Client: The target is a Spy/CpxP family protein refolding chaperone from Chitinimonas: MRLIHTLITFSLLGLVTAAHAEPAGHDGRMHRPMHHGMHAMKGDAGPFAGLSRIKGELKLSAAQDAKWAEAEAATKAARESLKQQREQMRSLMAAEKQQEILDLAKLDREMDAMRDQARAAHDVVRGKWLAAYESLTLEQKRTVSAHIKNKMARMEALRTKFKERAEQRQKHQRTQS

The starting minibinder is: SIIKYALKSLSQNMLDMDSDDILDRLEDLFQILESNPGDEDYSEDIRIAISLIDYAMFRMFIG

Consultant: Every structure and binding outcome here comes from prediction rather than measurement.

Client: What does Q12E/D24E/I62F do?

Consultant: Predicted binding is essentially unchanged. In the binder's second helix, Glu24 keeps the salt bridge to target Arg53 but loses the one to Arg154. Binder Phe62 drops a backbone hydrogen bond to target His122, while position 12 stays out of contact.

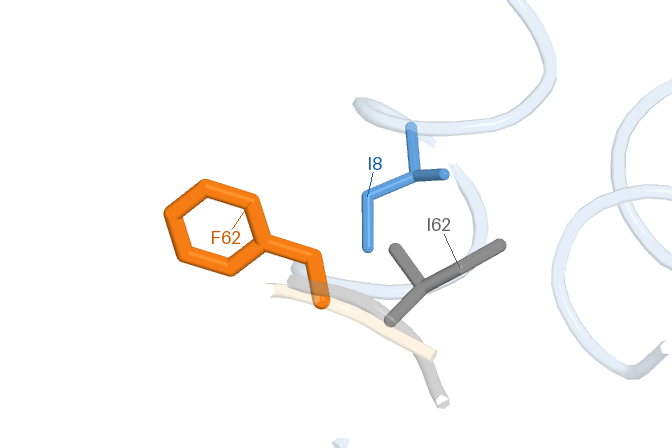
I62F near target Ile8, with the old binder overlaid on the new pose (old side chain gray, new orange, target blue). Each close-up shows one of several predicted models, with close polar atoms joined by dashes; the text goes by what most predictions agree on, which may be fewer bonds.

Client: And E27D/L33A/G63L?

Consultant: Computed binding goes down, with no reliable pose. In the template, binder Glu27 pairs with target Arg154, and binder Leu33 rests on target Phe162 and Arg165. Shortening them may weaken that grip, though the bulkier terminus could also matter.

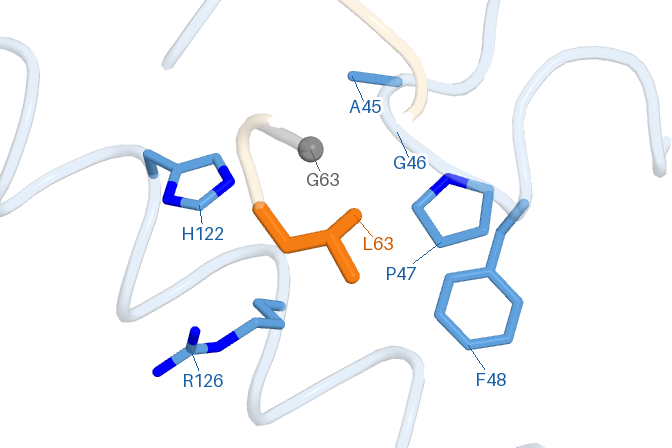
G63L overlaid on the earlier pose, near target Gly46, Pro47 and His122.

Client: How about D21E/E27K/D54S?

Consultant: This is predicted to be deleterious, and the binder's placement becomes uncertain. The original acids pair with target Arg53, Arg154 and Arg159, respectively. Reversing one charge and removing another probably suits this basic surface poorly.

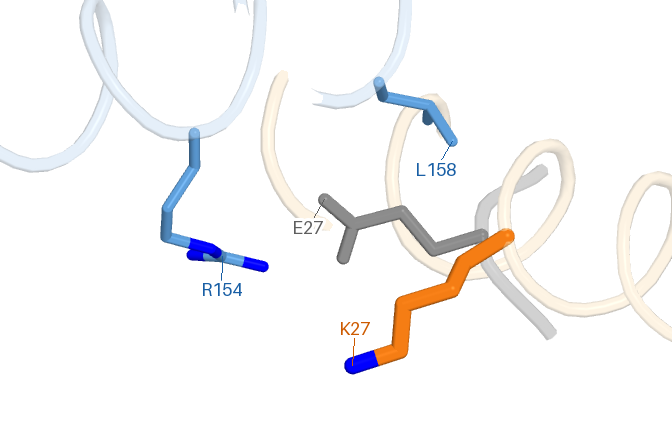
E27K beside target Arg154 and Leu158.

Client: What about L26P/Y55H/M60L?

Consultant: Computed binding goes down sharply, leaving no trustworthy pose. Binder Leu26 and Tyr55 have little or no target contact, but proline could disrupt the second helix. The candidate also replaces binder Met60, which lies against target Lys151, Met152 and Met155.

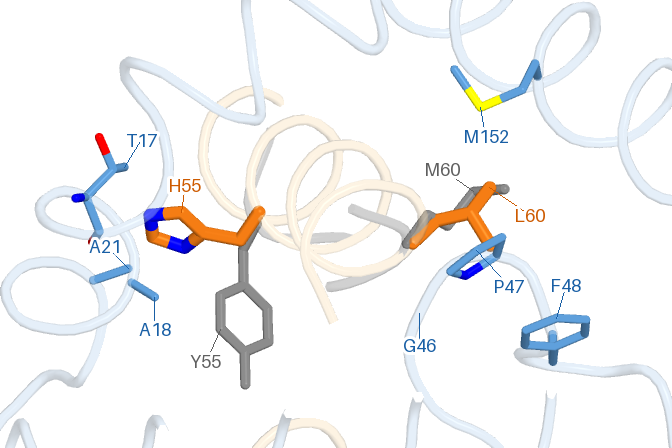
M60L and Y55H overlaid on the earlier pose, with target residues including Pro47 and Met152.

Client: And L33M/I62L/G63S?

Consultant: The modelled interface improves, making this the template. Binder Met33 keeps target Phe162 but leaves Arg165. In the binder's tail, Leu62 trades the hydrogen bond with target His122 for packing on His5, while Ser63 settles against His122. The pose shifts, and no single mutation can take credit.

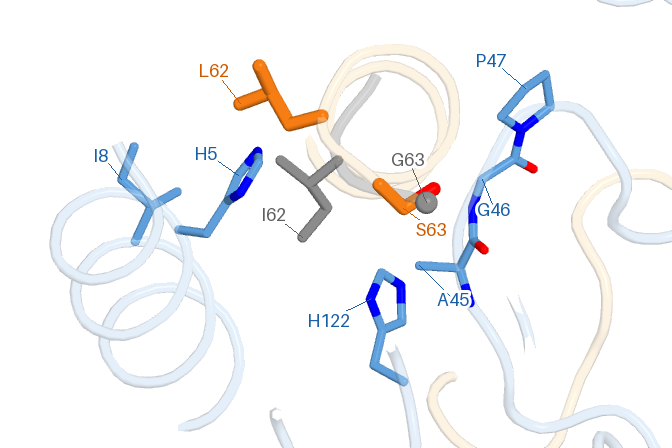
I62L and G63S near target His5 and His122, with the old binder overlaid on the new pose.

Client: What happens with Q12N/D18S/L23Q?

Consultant: Predicted binding is reduced. Binder Asn12 makes no lasting contact, and Ser18, in a loop, loses the packing on target Gly50. Binder Gln23 still meets target Arg154 and Met155 and adds a hydrogen bond to Lys151's backbone, but a polar group may suit this partly greasy site less than leucine.

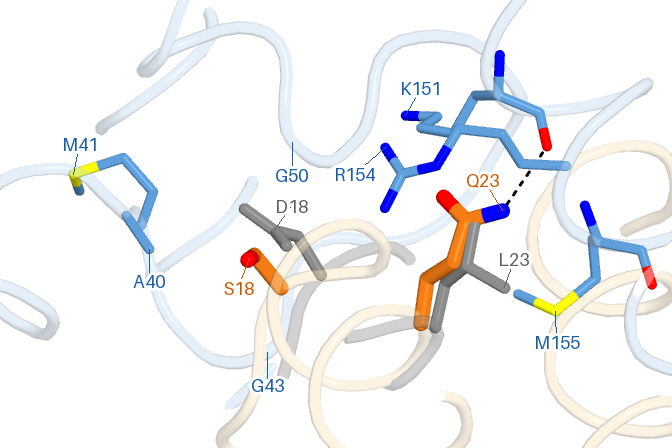
L23Q and D18S with target residues including Gly50, Lys151, Arg154 and Met155.

Client: And L15E/D18E/D41P?

Consultant: Computed binding goes up, and these mutations join the template. Binder Glu15 only grazes target Arg86, where leucine packs, but Glu18 reaches a salt bridge with target Arg79, despite nearby Asp44. Binder Pro41 makes a backbone hydrogen bond to target Arg169. Proline may steady that loop, whose Glu40 and Tyr42 now engage target Arg165 and Arg169.

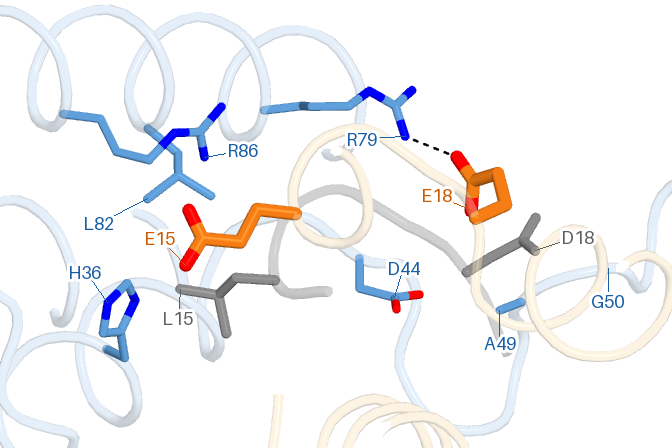
L15E and D18E with target residues including Asp44, Arg79 and Arg86.

Client: How does E18W/R59S fare?

Consultant: It is predicted to be neutral, so the template stays. Binder Trp18 exchanges its salt bridge for broad packing around target Asp44, Ala49 and Arg79. Binder Ser59 replaces a salt bridge to target Asp44 with a hydrogen bond to its backbone. The trades may cancel.

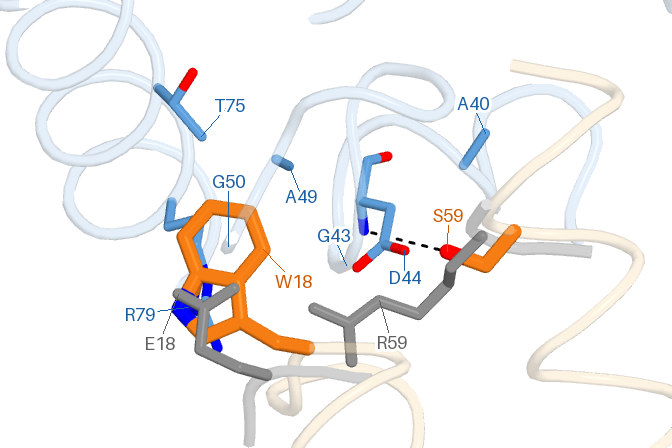
E18W and R59S with target residues including Asp44, Ala49 and Arg79.

Client: And F58Y/L62F/S63G?

Consultant: Predicted binding is about the same. These binder positions have little contact in the template. Tyr58 now brushes target Leu12, Phe62 lies on target Leu7 and Phe10, and Gly63 forms a backbone hydrogen bond with target Lys42, all without evident benefit.

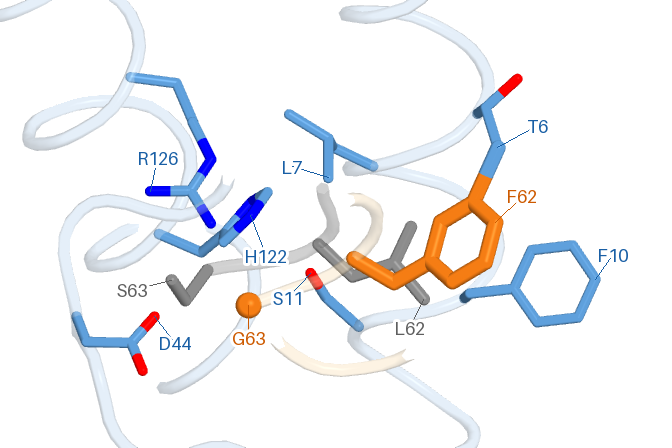
S63G and L62F with target residues including Leu7, Phe10 and His122.

Client: What about D20E/F58Y/L62M?

Consultant: Computed binding holds steady. Binder Glu20 keeps the salt bridge to target Arg53 but loses the one to Lys151. Binder Tyr58 gains packing on target Leu12 and Leu15, perhaps compensating, while Met62 finds no stable partner.

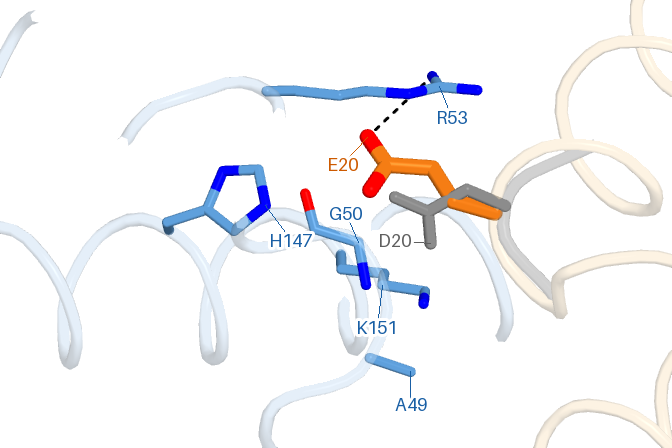
D20E with target residues including Arg53 and Lys151.

Client: And E34Q/P41D/I53W?

Consultant: The modelled interface deteriorates. Binder Gln34 reduces a salt bridge with target Arg165 to a hydrogen bond, and Asp41 loses the backbone bond to target Arg169. The binder's Glu40 salt bridge also goes. Binder Trp53 retains its packing on target Met155, Leu158 and Arg159, so the weakened loop region is a plausible cause.

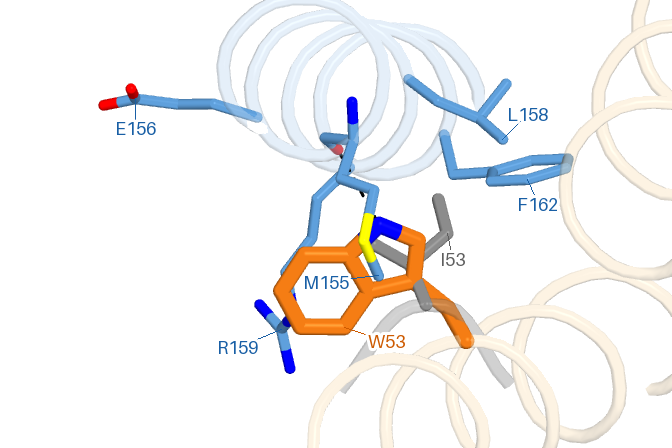
I53W among target Met155, Leu158, Arg159 and Phe162.

Client: What does D24L/F58Y give?

Consultant: It is computed to be favorable and becomes the template. Binder Leu24 gives up salt bridges to target Arg53 and Arg154 and packs on Arg53 instead. Binder Tyr58 gains contact with target His36, and binder Ser19 hydrogen-bonds to target Asp44. F58Y also appears in two neutral candidates, which hints at Leu24 or the pairing without proving either.

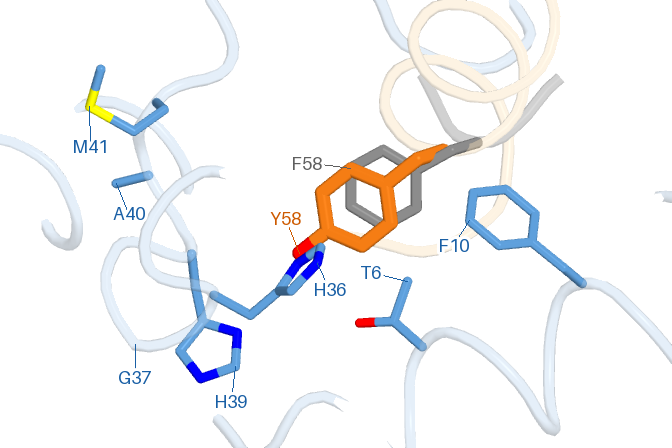
F58Y with target residues including His36 and His39.

Client: And E15Y/F30Y?

Consultant: Predicted binding is effectively unchanged. Binder Tyr15 swaps a salt bridge with target Arg86 for a backbone hydrogen bond and adds packing on target Leu15. Binder Tyr30 keeps phenylalanine's contacts with target Leu158, Lys161, Phe162 and Arg165, suggesting either ring fits.

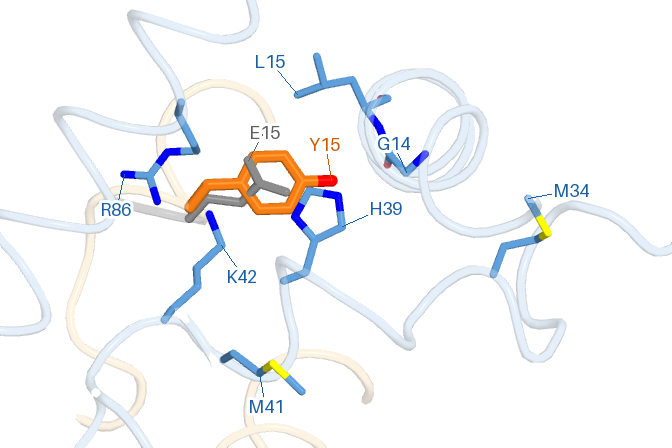
E15Y with target residues including Leu15 and Arg86.

Client: How about S11G/D16P/E44Q?

Consultant: This candidate is computed to be unfavorable. Binder Pro16 loses the salt bridge to target Arg86, and binder Glu40 loses its own to target Arg165. Binder positions 11 and 44 have little or no contact, though glycine and proline may loosen the first helix.

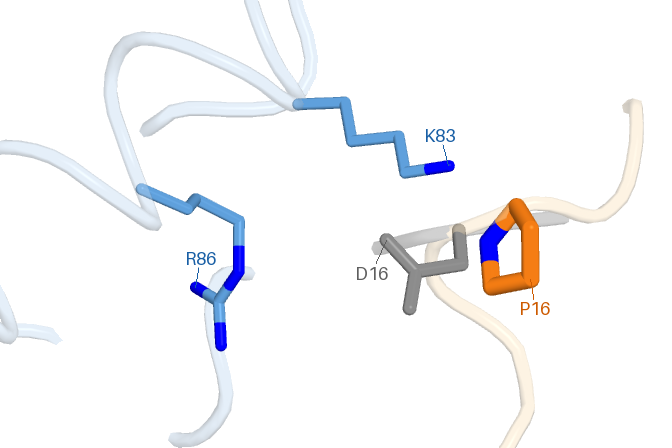
D16P near target Lys83 and Arg86.

Client: And Y42W/S51E/M60S?

Consultant: Computed binding goes down. Binder Trp42 keeps target Gln173 but loses Arg169, and binder Glu51 merely skims target Ile8. Binder Ser60 hardly reaches target Lys151 and Met155, where methionine packs, so lost packing probably contributes.

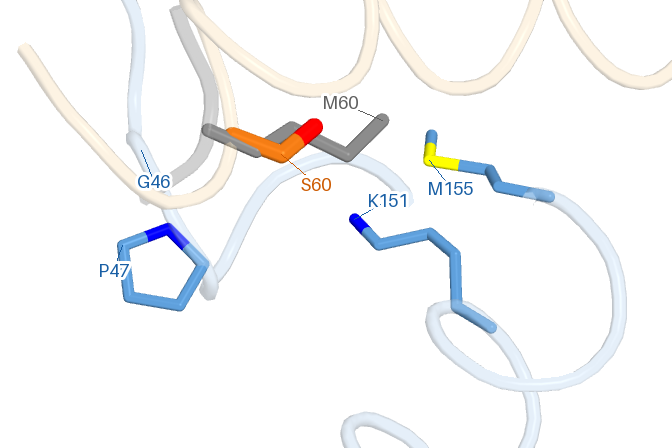
M60S with target Gly46, Pro47, Lys151 and Met155.

Client: What about E18K/I53N/F61G?

Consultant: It is predicted to be neutral. Binder Lys18 puts a like charge beside target Arg79. Binder Asn53 loses target Leu158 and Phe162 but hydrogen-bonds to Met155's backbone, and binder Gly61 gives up target Pro47 and Met152. The pose shifts and adds packing elsewhere, but the contacts don't fully explain this tolerance.

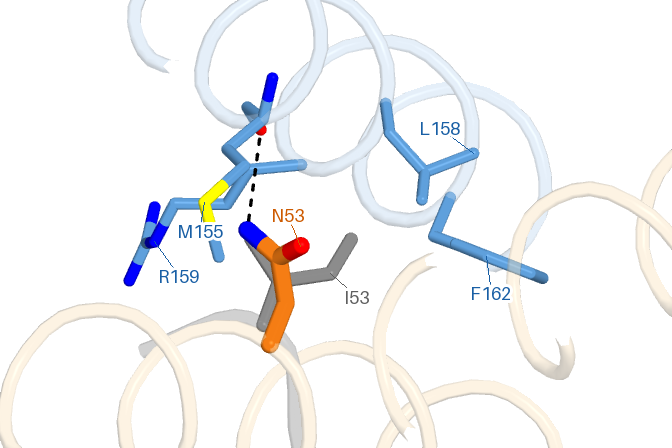
I53N among target Met155, Leu158, Arg159 and Phe162.

Client: Which design is best overall?

Consultant: The template carrying L15E/D18E/D24L/L33M/D41P/F58Y/I62L/G63S, whose predicted binding is greatly improved over the start, with a confidently modelled interface: SIIKYALKSLSQNMEDMESDDILLRLEDLFQIMESNPGDEPYSEDIRIAISLIDYAMYRMFLS

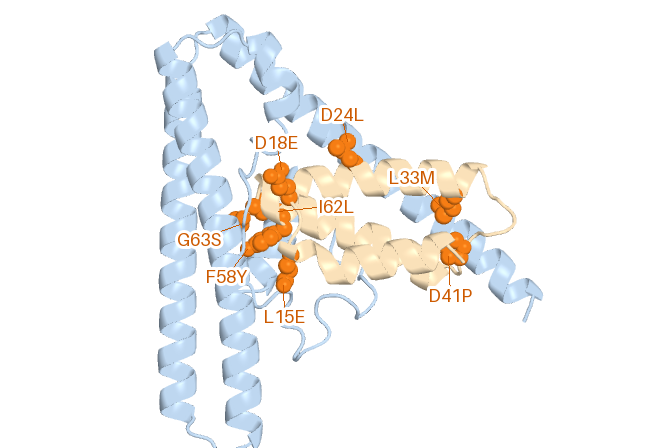
The final complex, target pale blue and binder pale orange, with side chains that differ from the start as orange spheres.

Client: What does this target want from a binder?

Consultant: The predictions favor a nonpolar face against target Met155, Leu158 and Phe162, supplied by binder Leu23, an aromatic at 30, Met33, Ile46, Ile50, Met57 and Met60. Around it they favor acids: binder Asp16 for target Arg86, Asp20 and Asp21 for Arg53, Glu27 for Arg154, Asp54 for Arg159, and Glu34 and Glu40 for Arg165. Binder Pro41 and Tyr42 suit target Arg169, and leucine can replace the acid at binder position 24. Binder positions 15, 18, 53 and 62 accept varied side chains in some combinations.

Because the mutations come in groups, the cautions are inferences: avoid proline within helices, shortening or reversing the charge of binder Glu27, and polar replacements for binder Leu23 or Met60.